# A minibinder for NAD(P)H-flavin reductase, change by change

A phenylalanine sits one residue from the end of our target chain, NAD(P)H-flavin reductase from *Photorhabdus luminescens*, and two helices of a 74-residue minibinder meet around it. Every structure and outcome here is a computed prediction about the interface, not a measurement.

Target: TTLSCKVTSVEAITDTVYRVRLLPDSPFLFRAGQYLMVVMDERDKRPFSMASTPSEKEFIELHIGASELNLYAMAVMDRILDQKVINIDIPHGKAWFRKSSANPLLLIAGGTGFSYTRSILLTALEEQPKRHISMYWGGRESQHLYDLAELRLLTERYPNLKVIPVVEQSDNGWCGRTGTVLKAVLEDFGSLANYDIYIAGRFEMAKIARERFCSERDASADSMYGDAFEFI

Starting binder: SDEEMLERAKELLEEVDEENFDEIIKEMNEEFGELAQLFLLIIFEAEDEDDEELATSKGFVSLFLKFLERRVER

Structure prediction before any mutation:
Amino acid sequence: TTLSCKVTSVEAITDTVYRVRLLPDSPFLFRAGQYLMVVMDERDKRPFSMASTPSEKEFIELHIGASELNLYAMAVMDRILDQKVINIDIPHGKAWFRKSSANPLLLIAGGTGFSYTRSILLTALEEQPKRHISMYWGGRESQHLYDLAELRLLTERYPNLKVIPVVEQSDNGWCGRTGTVLKAVLEDFGSLANYDIYIAGRFEMAKIARERFCSERDASADSMYGDAFEFI
Amino acid sequence: SDEEMLERAKELLEEVDEENFDEIIKEMNEEFGELAQLFLLIIFEAEDEDDEELATSKGFVSLFLKFLERRVER
């Protein structure tokens, strides 16, 4: 479904990532973990995971990485800043949150793939506050984990939520986990047999996660979700 | 078929022009549909990785071709 949206806020949250809030002109529906497409024209639709929850009817939130290494997203930000109104095609994606399960959740994201897992996390906390959730968020450096303050506040409110930030390159003052999110998960879990796993990351990360979690940690492929799995 | 898509992607790589990035996006959407959308979603969501291939049209299409090759092999 194509909707017209007012751009209600734009915030640069890092030197390359923007938090954009949209208000569609019509009622909208999606499931946590789905993405929308920004309609640049009839032949040009550009996908972004929705970082807000389905219950947040006042806006849809996107995290858009727009840098010289991402000309695709740069054009979207230029349109947003110039026109303040954009069209979206919503919803899309098959890796949405399965609410009928009570299994512990493992949420894995790199970079702005956090948008995908944030929508799922917040929805799960709202609807299933006693469910065990472990969230691993990886970035190159600590500043790229741009919403850690929000996540830390959530761990104070929800005793069954654990958040494990992981950086590839330690900087001054970083005392947390280093390396990759996959390494961190494999170090922390002896078994993933009863976990529902949601992954937002590059194809190689998703492929390796499925191979190793299933073969080495007894994960079920049928309980692993991520948009990359629809490709590979 | 996956093989037909791979051959079409090879043709696109030969056609790519650094001056016409927007048209490459349109051609990818038209030719590959949901696979192009998934590629774009996944590649750009992990943007904190230092991947210089994404800074040019040729690098972009070449990366898409590499992932299609892996898909054919699955």
């Amino acid at each position: 479904t194509t909707l017209s949206c007012k751009v209600t806020s734009v915030e640069a949250i890092t030197d390359t990532v923007y938090r954009v809030r949209l208000l569609p002109d019509s009622p909208f529906l999606f499931r946590a973990g789905q993405y929308l497409m920004v309609v640049m024209d009839e032949r040009d639709k550009r996908p972004f995971s929705m970082a807000s929850t389905p219950s947040e009817k006042e806006f849809i939130e996107l995290h858009i990485g727009a840098s010289e290494l991402n000309l695709y997203a740069m054009a979207v930000m230029d349109r947003i800043l110039d026109q303040k109104v954009i069209n979206i095609d919503i919803p899309h994606g098959k890796a949405w949150f399965r609410k009928s399960s009570a299994n512990p959740l493992l949420l894995i994201a790199g970079g702005t793939g956090f948008s995908y897992t944030r929508s799922i996390l917040l929805t799960a906390l709202e609807e299933q506050p006693k469910r065990h959730i472990s969230m691993y968020w990886g970035g190159r450096e600590s500043q790229h984990l741009y919403d850690l303050a929000e996540l830390r506040l959530l761990t104070e409110r929800y005793p069954n939520l654990k958040v494990i930030p992981v950086v590839e390159q330690s900087d001054n003052g970083w005392c947390g986990r280093t390396g990759t999110v996959l390494k961190a998960v494999l170090e922390d879990f002896g078994s993933l047999a009863n976990y529902d796993i949601y992954i937002a990351g590059r194809f190689e990360m998703a492929k390796i996660a499925r191979e190793r979690f299933c073969s080495e940690r007894d994960a079920s492929a049928d309980s692993m979700y991520g948009d990359a799995f629809e490709f590979i | 078929s996956d093989e037909e898509m791979l051959e079409r992607a090879k043709e696109l790589l030969e056609e790519v022009d650094e001056e016409n990035f927007d048209e490459i996006i349109k051609e990818m959407n038209e030719e590959f549909g949901e696979l192009a959308q998934l590629f774009l979603l996944i590649i750009f969501e992990a943007e904190d990785e230092d991947d210089e291939e994404l800074a040019t049209s040729k690098g972009f299409v070449s990366l898409f071709l590499k992932f299609l090759e892996r898909r054919v092999e699955r």

Each design is made from the best so far, called the parent. All changes are in the binder.

## p.Leu38Arg and p.Ile42Arg

In binder helix 3, Leu38 touches target Asp227 and Glu230, while Ile42 touches target Arg202, Phe203, Asp227 and Ala228. Do two arginines disrupt association?

Yes, severely, in the prediction. The binder shifts, and although its Arg38 pairs with target Glu230, the arginines lie near target Lys94 and Arg202. Charge repulsion and lost packing probably both contribute.

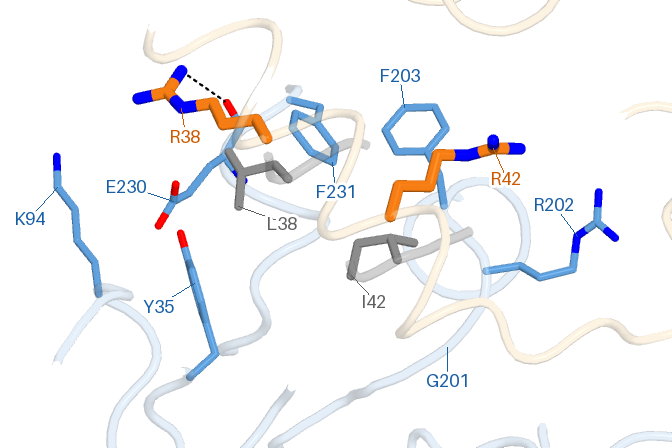
p.Leu38Arg and p.Ile42Arg, old side chains gray and new orange, with target Lys94, Arg202 and Glu230 in blue. Dashes in these pictures mark polar contacts in a single prediction; only those that persist from model to model count as bonds in the text.

## p.Asp50Tyr

Asp50, in binder helix 4, only grazes target Leu69 and Arg140. Should we consider tyrosine a downgrade?

No, it is a predicted upgrade, and this design becomes the parent. Tyrosine rests against target Arg202 and hydrogen-bonds to target Glu204, suggesting that its longer reach helps.

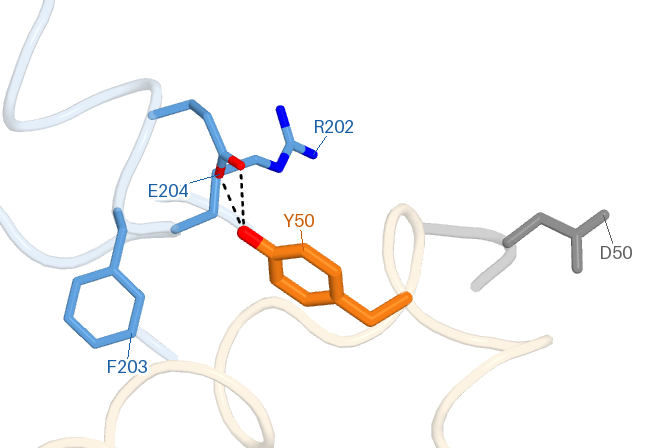
p.Asp50Tyr with target Arg202, Phe203 and Glu204, the old binder overlaid on the new pose.

## p.Gln37Arg and p.Phe44Leu

In binder helix 3, Gln37 meets target Met37, and Phe44 meets target Asn70 and Tyr72. Would this design outcompete the parent?

Plausibly not; they look evenly matched, so the parent stays. Arginine adds contact with target Tyr35, and leucine nestles among target Pro47, Phe48, Tyr72 and Ala73, a largely nonpolar patch that seems to accept either hydrophobic side chain.

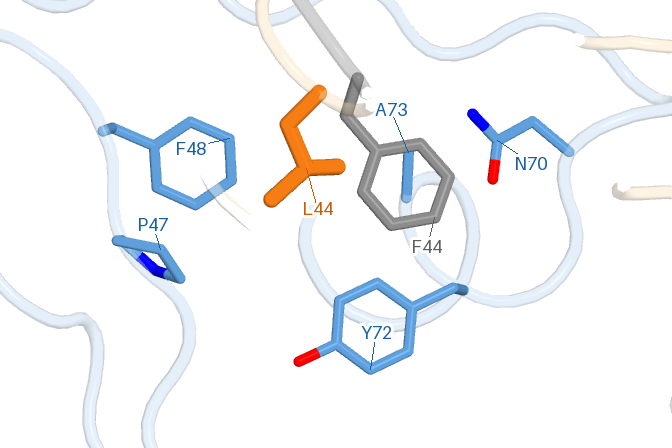
p.Phe44Leu with target Pro47, Phe48, Tyr72 and Ala73.

## p.Leu35Ala and p.Leu38Phe

Both helix 3 leucines touch Phe231, the target's penultimate residue, and binder Leu38 also reaches target Asp227 and Glu230. Is this design predicted to improve on the parent?

No, it is a large step backward. Both replacements still touch target Phe231, but position 38 loses target Asp227. Alanine may be too small or phenylalanine too bulky; we cannot separate their effects.

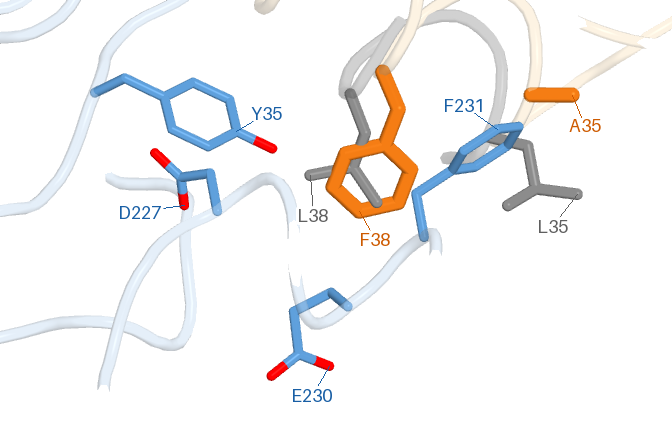
p.Leu35Ala and p.Leu38Phe with target Asp227, Glu230 and Phe231.

## p.Ile42Gln and p.Tyr50Asp

Binder Ile42 lies against target Arg202, Phe203 and Ala228, and binder Tyr50 engages target Arg202 and Glu204. Do these changes improve or worsen binding?

They worsen predicted binding. Glutamine hydrogen-bonds to the backbone of target Phe203 but loses Ala228, while aspartate finds no lasting partner. Undoing the helpful tyrosine could alone explain the decline.

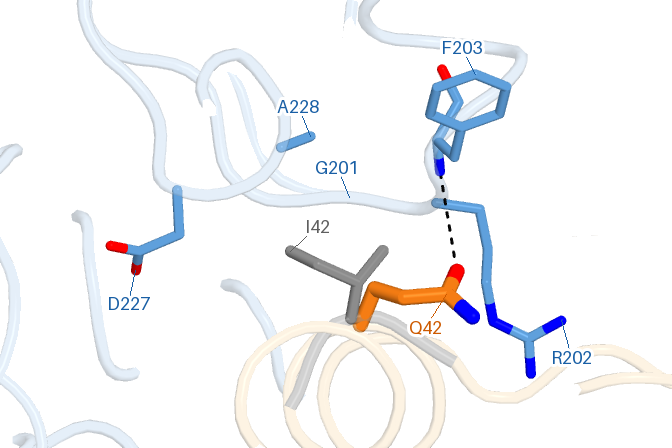
p.Ile42Gln with target Arg202, Phe203 and Ala228.

## p.Leu35Tyr and p.Asp48Thr

Binder Leu35 touches target Phe231. Asp48, in binder helix 4, forms a salt bridge with target Arg202 but sits near the like-charged target Glu168. Does replacing both disrupt association?

No, modelled association is essentially unaffected, and we keep the parent. Tyrosine scarcely reaches target Phe231, and threonine hydrogen-bonds to target Arg140, so gains and losses may cancel.

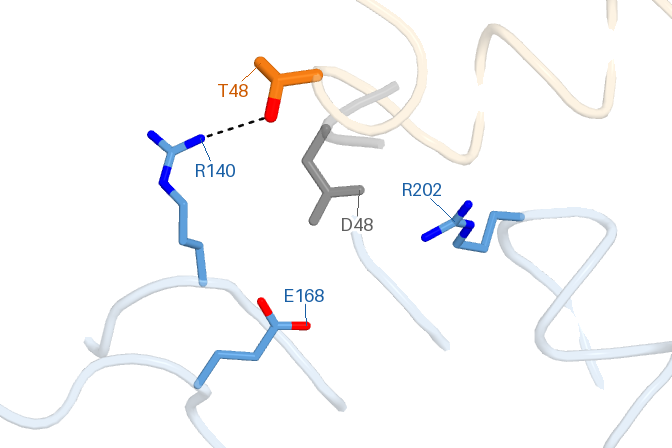
p.Asp48Thr with target Arg140, Glu168 and Arg202.

## p.Leu40Arg and p.Asp51Leu

Leu40, in binder helix 3, covers target Pro47 and Tyr72, while Asp51, in helix 4, touches target Leu69. Should this design count as a downgrade?

Yes, a predicted downgrade. Arginine pairs with target Asp44 but leaves Tyr72 and approaches the positive target Arg46; the new leucine meets target Asn70. Charge on a nonpolar patch is a plausible cause, though neither change is tested alone.

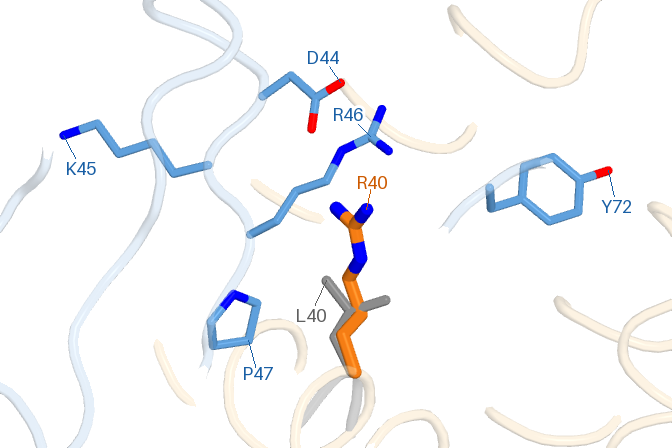
p.Leu40Arg with target Asp44, Arg46, Pro47 and Tyr72.

## p.Ile42Val and p.Glu45Gln

Binder Ile42 contacts target Arg202, Phe203 and Ala228. A turn along, Glu45 hydrogen-bonds to target Ser49 and touches target Thr112 and Gly113. Would this design beat the parent to the target?

Plausibly it would, by a slight computed margin, and it becomes the parent. Both replacements keep the same partners, and binder Phe60 gains contact with target Tyr72. The contacts do not clearly explain the edge.

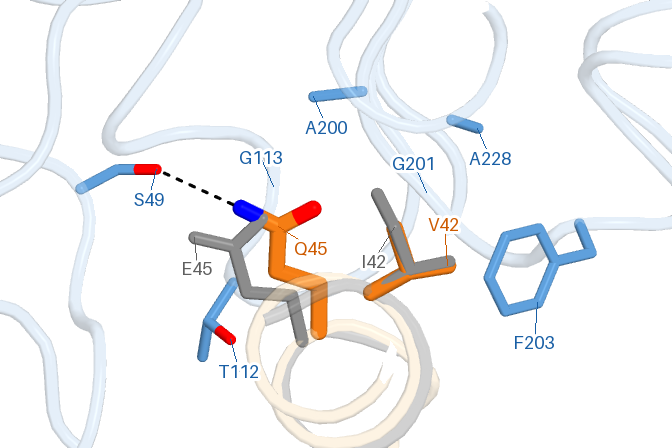
p.Ile42Val and p.Glu45Gln with target Ser49, Thr112, Phe203 and Ala228.

## p.Leu41Tyr and p.Val42Met

Leu41, in binder helix 3, sits among target Tyr35, Pro47, Phe48 and Asp227; its neighbour Val42 meets target Arg202, Phe203 and Ala228. Are larger side chains predicted to be an improvement?

No, they are a major setback. Tyrosine hydrogen-bonds to target Ser49 and Asp227 but loses Phe48, while methionine keeps valine's partners. Together they may crowd the site.

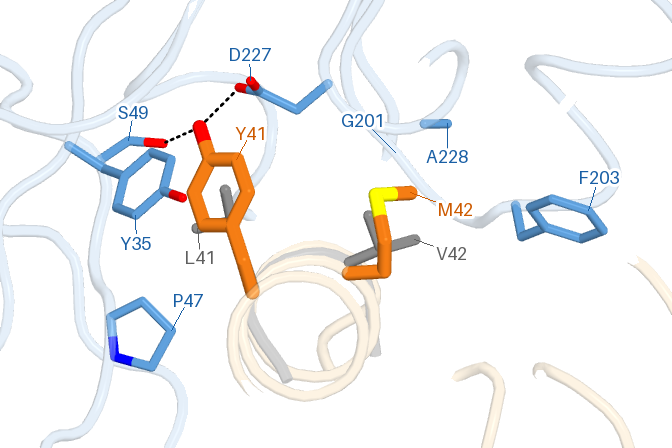
p.Leu41Tyr and p.Val42Met with target Tyr35, Ser49, Phe203 and Asp227.

## p.Glu47Asp

Glu47, in a binder loop, touches target Gly111 and hydrogen-bonds to the backbone of target Arg140. Does shortening it help or hurt binding?

Neither; the prediction looks neutral, and the parent stands. Aspartate keeps target Gly111 and bonds to the backbone of target Thr112 instead, apparently an even trade.

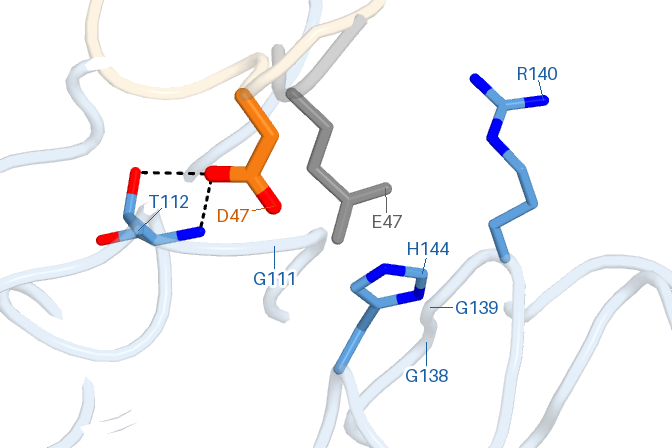
p.Glu47Asp with target Gly111, Thr112 and Arg140.

## p.Asn29Gln and p.Val42Leu

Asn29, in binder helix 2, merely brushes target Arg43, Asp44 and Lys45. Binder Val42 rests on target Arg202, Phe203 and Ala228. Does lengthening both disrupt association?

No, predicted association is promoted, giving us a new parent. Glutamine hydrogen-bonds to target Asp44, Tyr72 and the Lys45 backbone, while leucine settles against target Asp227, Ala228 and Phe231. Extra reach at either position could be responsible.

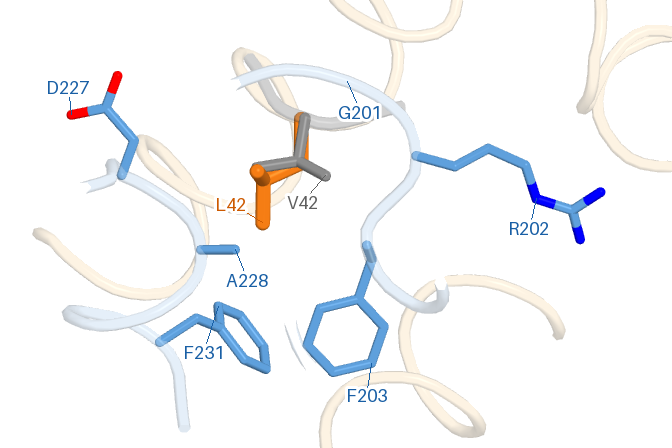
p.Val42Leu with target Asp227, Ala228 and Phe231.

## p.Phe44Leu

Binder Phe44 now spans target Arg46, Pro47, Phe48, Tyr72 and Ala73. Should leucine, on its own, be considered a downgrade?

No, it is computed to be a lateral move, so phenylalanine stays. Leucine retains target Phe48, Tyr72 and Ala73, suggesting that the aromatic ring is dispensable.

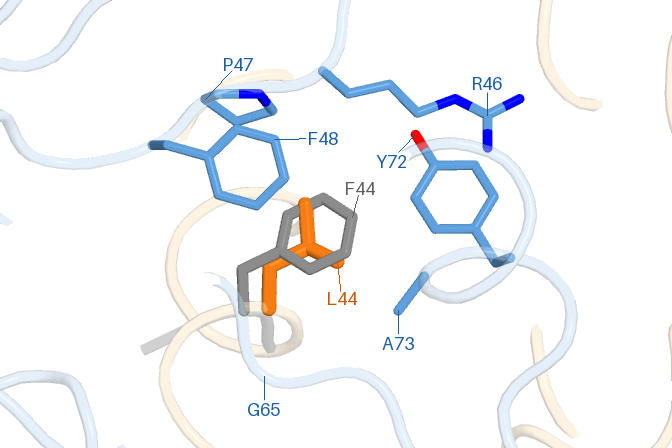
p.Phe44Leu with target Arg46, Pro47, Phe48, Tyr72 and Ala73.

## p.Gln45Asp

Binder Gln45 hydrogen-bonds to target Ser49 and Asp227, and through its backbone to target Thr112 and Gly113. Would the aspartate design outcompete the parent?

Plausibly not; they are modelled as evenly matched, and glutamine remains. Aspartate loses target Asp227 but preserves the other partners, which may matter more than charge.

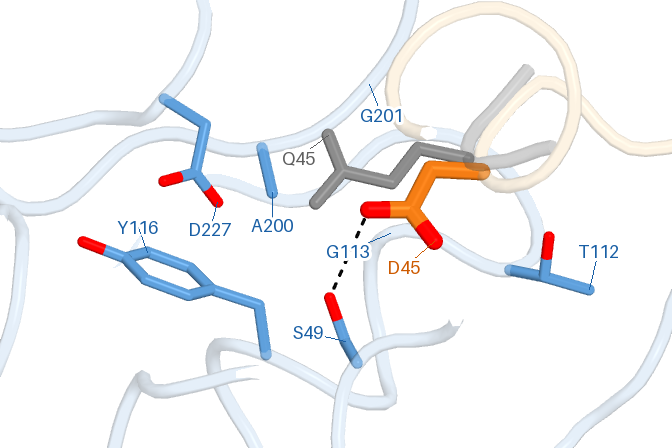
p.Gln45Asp with target Ser49, Thr112, Gly113 and Asp227.

## p.Glu23Asp and p.Tyr50Ser

Glu23, in binder helix 2, forms a salt bridge with target Arg43, and binder Tyr50 hydrogen-bonds to target Glu204. Is shortening both predicted to be an improvement?

No, it is a step backward. Aspartate holds no consistent contact, and serine only skims target Arg140 and Arg202. Both seem too short for the old partners, and either loss could matter.

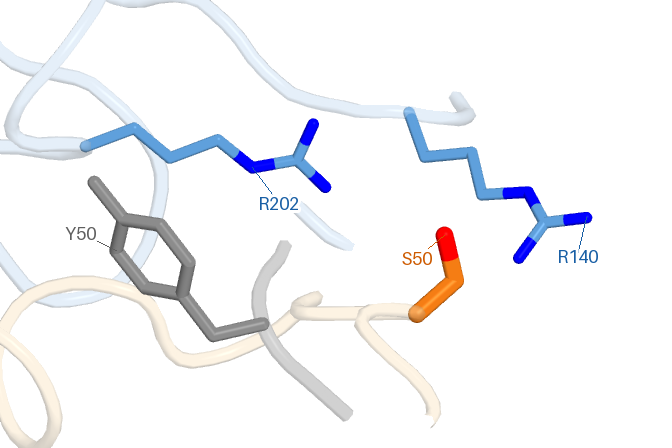
p.Tyr50Ser with target Arg140 and Arg202, the old binder overlaid on the new pose.

## What does this target want?

The best design carries p.Asn29Gln, p.Ile42Leu, p.Glu45Gln and p.Asp50Tyr. It is predicted to be far better than the start, with a confidently modelled interface.

Its sequence: SDEEMLERAKELLEEVDEENFDEIIKEMQEEFGELAQLFLLLIFQAEDEYDEELATSKGFVSLFLKFLERRVER

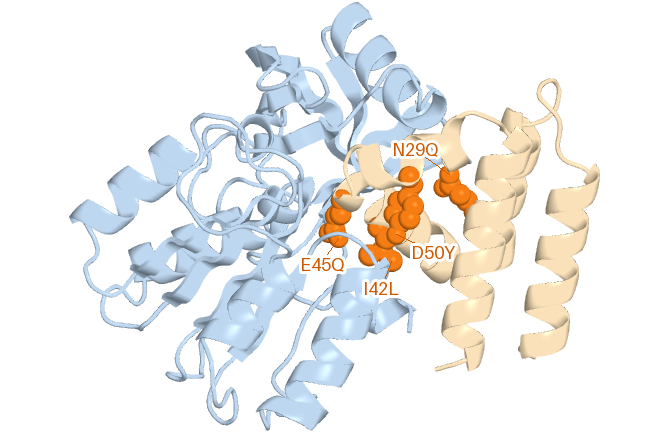
The whole final complex, target pale blue and binder pale orange, with side chains that differ from the start as orange spheres.

The predictions favor medium-sized hydrophobic side chains along binder helix 3: leucines at 35, 38 and 42 around target Phe231, and at 40 and 41 beside target Pro47. Binder position 44 accepts phenylalanine or leucine. At 45, glutamine, glutamate and aspartate all supply a hydrogen bond to target Ser49, with little to choose between them.

Around that core, they favor reach. The clearest case is binder Tyr50, extending to target Glu204. Paired changes also support binder Gln29 beside target Asp44 and Tyr72, and binder Glu23 beside target Arg43.

They disfavor designs with arginine at binder positions 38, 40 or 42, aromatic bulk at 38 or 41, or a short side chain at 50. The helix 3 warnings all rest on paired changes, but they suggest that a new salt bridge or hydrogen bond need not repay disturbed nonpolar packing.